Side-chain edits in a minibinder against a bacterial plasmid stabilization protein

The site on this bacterial plasmid stabilization protein posed a mixed chemical problem. Its strands and loops presented aromatic and aliphatic groups, while its helices offered polar and charged ones, so a binder had to cover nonpolar surface without stranding polar atoms away from water. All structures and binding outcomes described here were computed, and none rested on an experimental measurement.

Target sequence: MMFELEFTNSAKEKIRDLKGNKGLSKRYKAVKGALKKLQTNPRYPSLQTHQYQTLIGPNKEKVYEAYAENRTPAAYRIFFYYGPGMGVITVFAITAHP

Starting binder, 84 residues: MTPEEILARVDRLAARWEREDRERLLPELRRLVAEFLERHGEFLTPGGREEFRRFLRGEAPPDIGLPAAIFVLGVYRARRRRAQ

Co-folded model of the target and the binder:
């Protein structure tokens, strides 16, 4: 039940920026941990994965949002959809909580 | 600009968003939102267009995250249109 994670360029850039910024190392660890959970089980409880109904994927995929660590003011959110291939999750945005 | 060129600029803004004064970066983000909506709005869903309009009206948080997600989805739709 492991997924292959695919990343858009925007998502890759955000991950690299978090990794390279020592002031954000806690955020980076949270995002990295959340991505590992997502790869293993998108329904992992701490992710609180849910549909983000305002957005629709490029081939009409449902868009989902997961949390990287709970309950901090600057918790990051991971936006993704399933596909385009079988067993794939495409992560297209990683952003601070609005 | 093309959808892809706009997204490339958004990605560069996103790289700076956590390191620099966001209020200095916000005007450029607004310009990119406005241009995409005007020139390439057909590649957005109605929900995505409304979020961009709210952003321009100051009714959405002044953050890059949700806009960046909308730009990515819009570019993917533009690519799909060309592949037909």

At the start, binder helix 4 lay against the target's strands and loops, while helix 1 and the loop after it met the helical part of the site. Each mutant was made from, and compared with, the current lead, initially this starting design.

Mutant 1. Changing valine 72 to isoleucine in binder helix 4 was predicted to diminish binding. Valine had rested against target Phe92, whereas the mutant could not be placed with confidence. The extra methylene may have crowded a closely fitted contact.

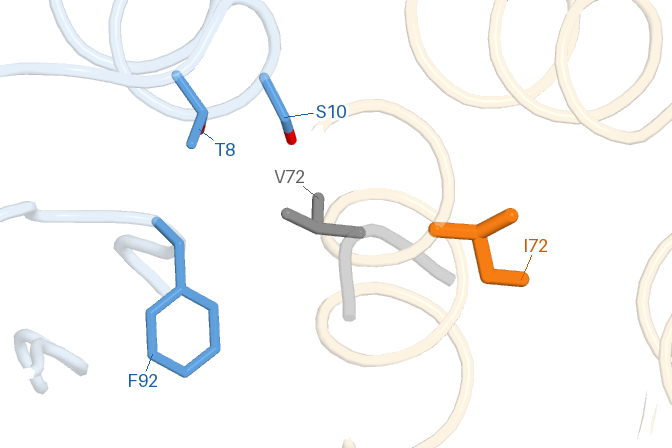
Valine 72 to isoleucine, overlaid on the earlier pose, with the old side chain gray, the new one orange and target Thr8, Ser10 and Phe92 blue. Each close-up shows one of several predicted models, with close polar atoms joined by dashes; the discussion ignores those that don't recur across predictions.

Mutant 2. The edit of arginine 19 to tyrosine, in the binder loop after helix 1, lowered predicted affinity. Arginine had only grazed target Asn21, and no reliable pose emerged with tyrosine. So marginal a contact did not explain the loss.

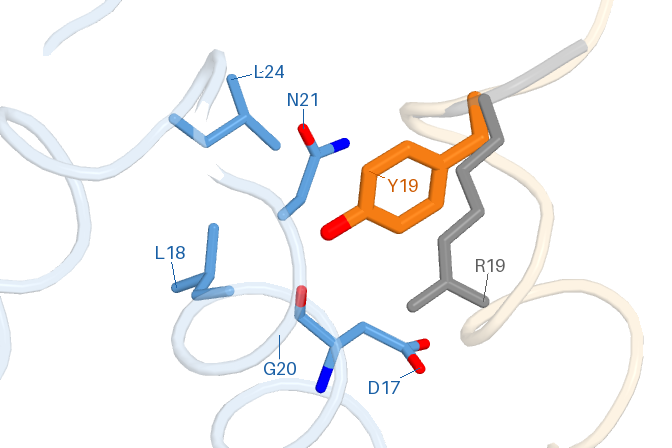
Arginine 19 to tyrosine, overlaid on the earlier pose, with target Asp17, Asn21 and Leu24.

Mutant 3. Converting arginine 80 to proline in binder helix 4 was predicted to diminish binding. Arginine had hydrogen-bonded to target Asn59, and the mutant's placement was uncertain. Proline lacks both arginine's side-chain donors and a backbone NH, so a lost bond or a disturbed helix could have been responsible.

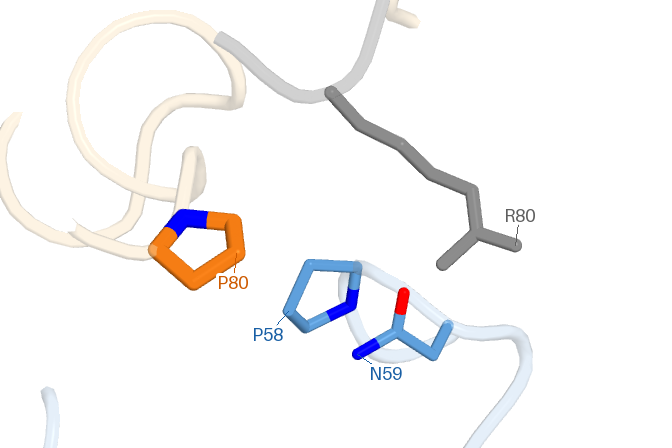
Arginine 80 to proline, overlaid on the earlier pose, with target Pro58 and Asn59.

Mutant 4. After the edit of alanine 14 to arginine in binder helix 1, predicted affinity was lower. Alanine had lightly brushed target Lys14 and Asp17. No dependable pose was found for arginine, whose bulk and positive charge may have been awkward beside the target lysine.

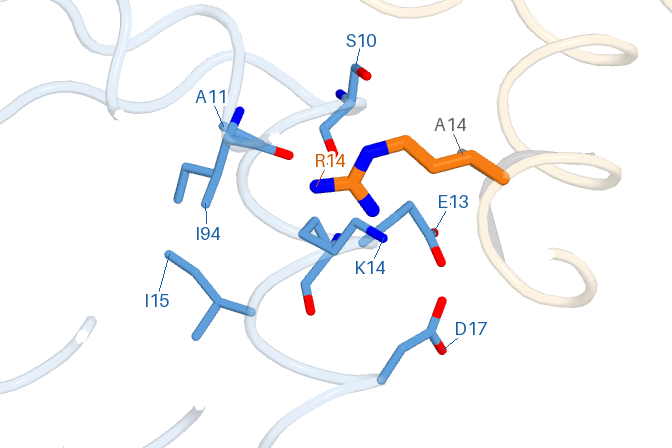
Alanine 14 to arginine, overlaid on the earlier pose, with target Glu13, Lys14 and Asp17.

Mutant 5. Changing glutamate 18 to glutamine, in the binder loop after helix 1, lowered predicted affinity. Glutamate had formed a salt bridge with target Lys14, hydrogen-bonded to target Tyr76 and touched target Leu24. Glutamine is similar in shape but neutral, and it gave no trustworthy pose, suggesting that the charge mattered.

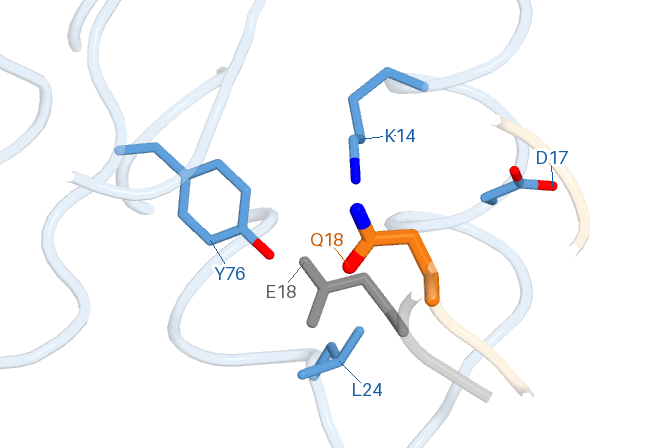
Glutamate 18 to glutamine, overlaid on the earlier pose, with target Lys14, Leu24 and Tyr76.

Mutant 6. The edit of alanine 68 to lysine in binder helix 4 was predicted to boost binding greatly. Alanine had scarcely reached target Ser10, whereas lysine lay against Thr95 on a target strand. Elsewhere, binder Glu18 gained a salt bridge with target Arg27. The longer side chain plausibly spanned a gap and helped seat the binder. This mutant became the current lead, and Lys68 was carried forward.

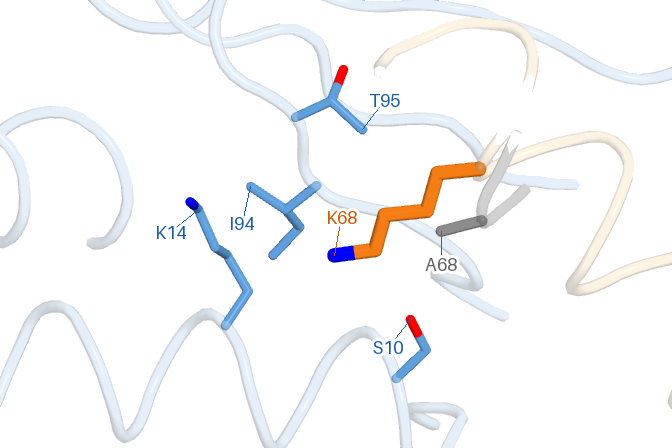
Alanine 68 to lysine, with target Ser10, Lys14, Ile94 and Thr95.

Mutant 7. On changing aspartate 11 to glutamate in binder helix 1, predicted affinity was far lower. Both residues hydrogen-bonded to and touched target Ser10, but the longer glutamate brought its carboxylate close to target Glu13. Repulsion between the negative charges was a likely cost.

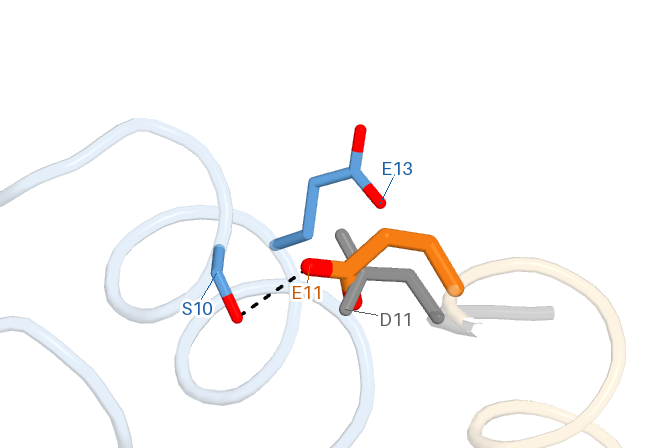
Aspartate 11 to glutamate, with target Ser10 and Glu13.

Mutant 8. Shortening the binder loop's arginine 19 to alanine was predicted to diminish binding. The faint contact with target Asn21 disappeared, and nothing persistent replaced it. Since tyrosine had also fared worse, arginine may have contributed through its charge or the loop's conformation, although the contacts left the reason open.

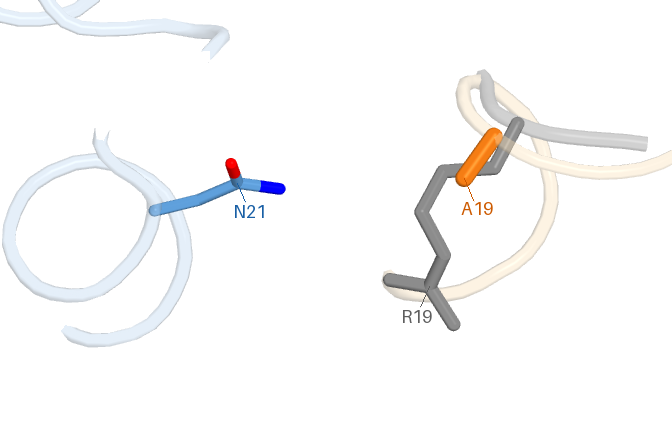
Arginine 19 to alanine, with target Asn21.

Mutant 9. The edit of alanine 69 to glutamate in binder helix 4 sharply lowered predicted affinity. In the current lead, the alanine methyl sat against target Phe79, while the mutant had no well-defined placement. Burying a larger, charged group against that ring probably incurred both crowding and a loss of hydration.

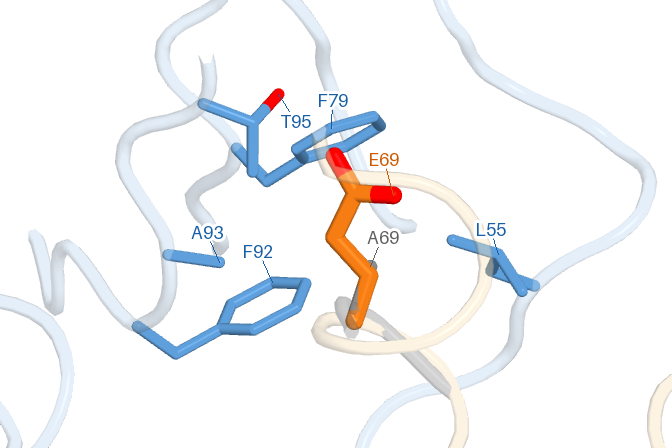
Alanine 69 to glutamate, overlaid on the earlier pose, with target Leu55, Phe79 and Phe92.

Mutant 10. Changing aspartate 11 to leucine in binder helix 1 was predicted to diminish binding severely. Leucine's side chain could not supply aspartate's hydrogen bond to target Ser10, and the resulting complex was uncertain. Together with the glutamate result, this suggested that the position needed both polarity and short reach.

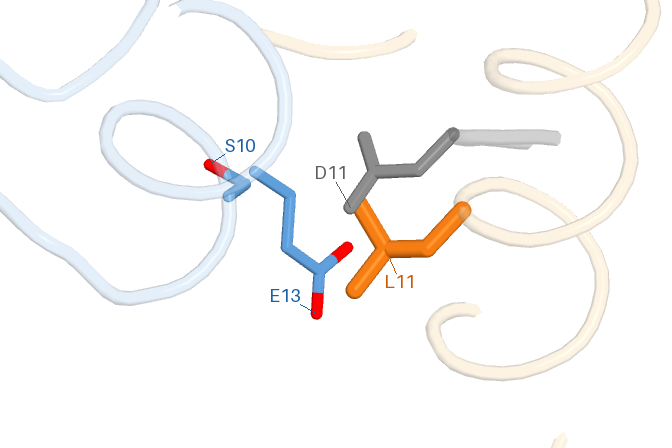
Aspartate 11 to leucine, with target Ser10 and Glu13.

Mutant 11. With the edit of arginine 77 to aspartate in binder helix 4, predicted affinity was much lower. Arginine had hydrogen-bonded to the backbone of target Ile56 and leaned on target Pro58. Aspartate, which yielded no reliable pose, was probably too short to reach this loop and could not donate a comparable hydrogen bond.

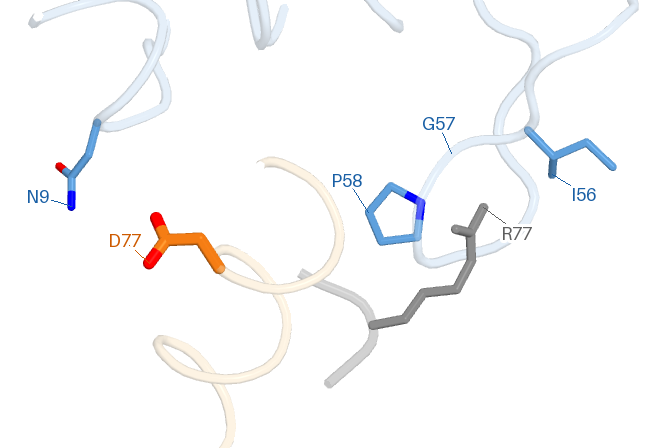
Arginine 77 to aspartate, overlaid on the earlier pose, with target Ile56, Gly57 and Pro58.

Mutant 12. Converting lysine 68 to arginine in binder helix 4 was predicted to diminish binding greatly. Lysine had fitted against target Thr95, but the arginine mutant could not be positioned with confidence. Positive charge alone appeared insufficient, perhaps because the broad guanidinium group did not fit where a slender lysine did.

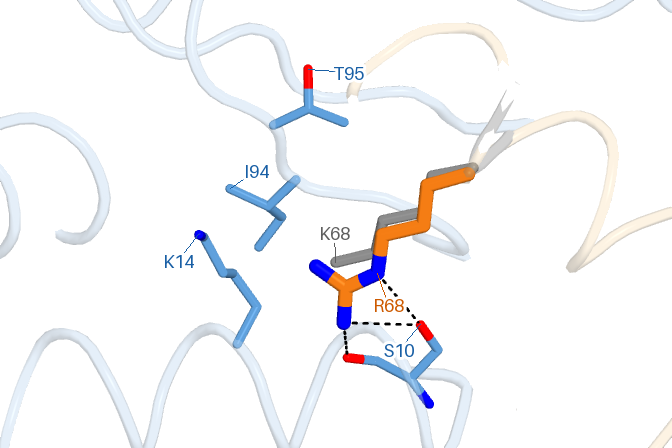
Lysine 68 to arginine, with target Ser10, Lys14, Ile94 and Thr95.

Mutant 13. Changing the binder loop's glutamate 18 to leucine left predicted affinity far lower. Leucine still touched target Arg27, Tyr76 and Ala96, but the salt bridges to target Lys14 and Arg27 and the hydrogen bond to target Tyr76 were gone. Binder Asp11 also lost its packing against target Ser10 and came near the like-charged target Glu13. New contacts, from binder Arg22 to target Pro98 and binder Glu51 to target Thr54, apparently could not compensate. As with glutamine, the missing carboxylate was the likeliest cause.

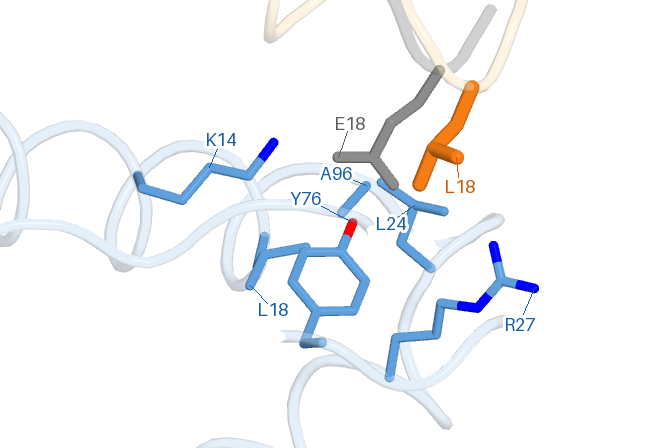
Glutamate 18 to leucine, with target Lys14, Arg27, Tyr76 and Ala96.

Mutant 14. The edit of isoleucine 70 to methionine in binder helix 4 was predicted to diminish binding sharply. Both side chains lay against target Leu55, so the contacts did not account for the difference. Methionine's greater flexibility was one possible cost.

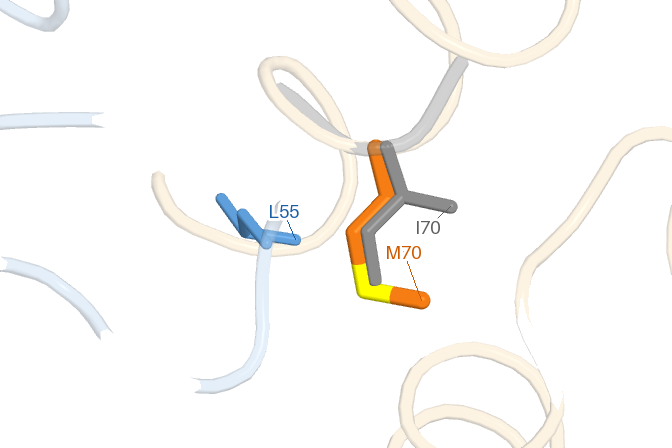
Isoleucine 70 to methionine, with target Leu55.

Mutant 15. On changing valine 72 to leucine in binder helix 4, predicted affinity was much lower. Valine's contact with target Phe92 gave way to an uncertain arrangement. Leucine and isoleucine branch differently but each add a carbon, so their shared outcome pointed to limited room.

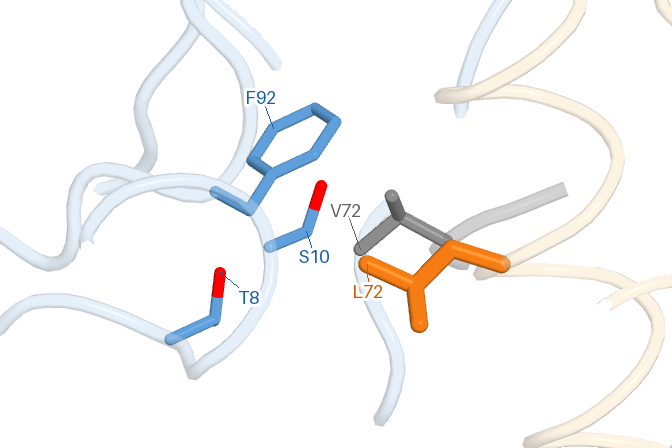
Valine 72 to leucine, with target Thr8, Ser10 and Phe92.

Mutant 16. Converting tyrosine 76 to leucine in binder helix 4 was predicted to boost binding greatly. Leucine met the same target residues as tyrosine, Thr8 and Pro58, so no new partner explained the gain. A smaller aliphatic group may have settled more easily against these loop residues, and leucine's preference for helices may have helped. This mutant, carrying Lys68 and Leu76, became the current lead.

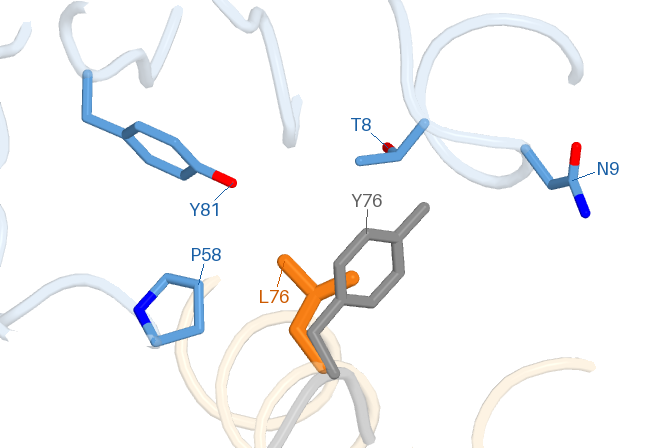
Tyrosine 76 to leucine, with target Thr8, Asn9, Pro58 and Tyr81.

Mutant 17. After the edit of leucine 7 to tyrosine in binder helix 1, predicted affinity was far lower. Leucine had made only glancing contact with target Ser10, and the mutant lacked a dependable pose. The contacts offered little explanation, though the ring might have crowded the interface edge or disturbed the binder's own packing.

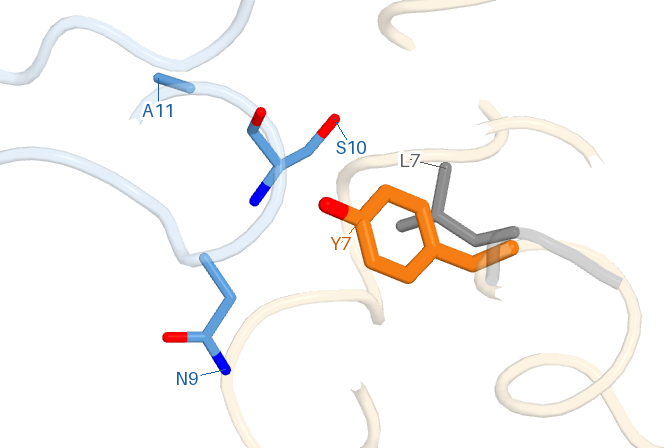
Leucine 7 to tyrosine, overlaid on the earlier pose, with target Asn9, Ser10 and Ala11.

Mutant 18. Changing leucine 66 to proline in binder helix 4 was predicted to diminish binding severely. Leucine had nestled against target Tyr52 and Leu55, whereas proline held no consistent target contact and the binder adopted a different pose. Lost nonpolar packing, possibly compounded by proline's backbone constraint, could have driven the shift.

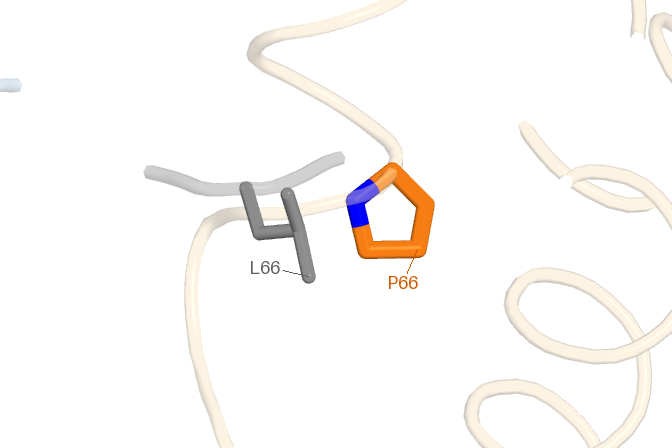
Leucine 66 to proline, with the old binder overlaid on the new pose and no target residue near enough to be drawn.

The best design overall was mutant 16, which combined alanine 68 to lysine with tyrosine 76 to leucine. Its predicted affinity was far higher than that of the starting design, and its interface was modelled with confidence.

Final binder sequence: MTPEEILARVDRLAARWEREDRERLLPELRRLVAEFLERHGEFLTPGGREEFRRFLRGEAPPDIGLPKAIFVLGVLRARRRRAQ

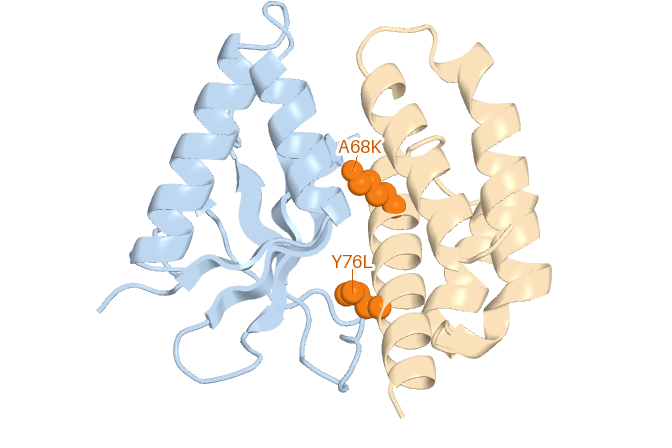
The whole final complex, with the target pale blue, the binder pale orange and the side chains that differ from the start as orange spheres.

The predictions favored a closely fitted, largely nonpolar face on binder helix 4. Binder Leu66, Ile70 and Leu73 covered target Leu55, binder Ala69 met target Phe79, and binder Val72 and Leu73 met target Phe92. Shape appeared to matter alongside chemical class: valine was preferred to larger aliphatic residues at position 72, isoleucine to methionine at 70, and leucine to tyrosine at 76. At position 68, against target Thr95, lysine surpassed both alanine and arginine.

Around this face, the predictions favored specific polar partners. These were a short aspartate at binder position 11 for target Ser10, a glutamate at 18 for target Lys14, Arg27 and Tyr76, and arginines at 77 and 80 for the target loop from Ile56 to Asn59. In the final model, binder Asp63 also formed a salt bridge with target Arg77 and binder Thr45 touched target Ile56, but these positions, like binder Leu73, went untested. The changes to avoid, by these predictions, were removing the charge at binder position 18, extending an acid toward target Glu13, placing one against target Phe79, putting proline at 66 or 80, and adding bulk at 7, 14 or 72. Even at the rim, where binder Arg19 hardly reached the target, the predictions favored keeping the arginine.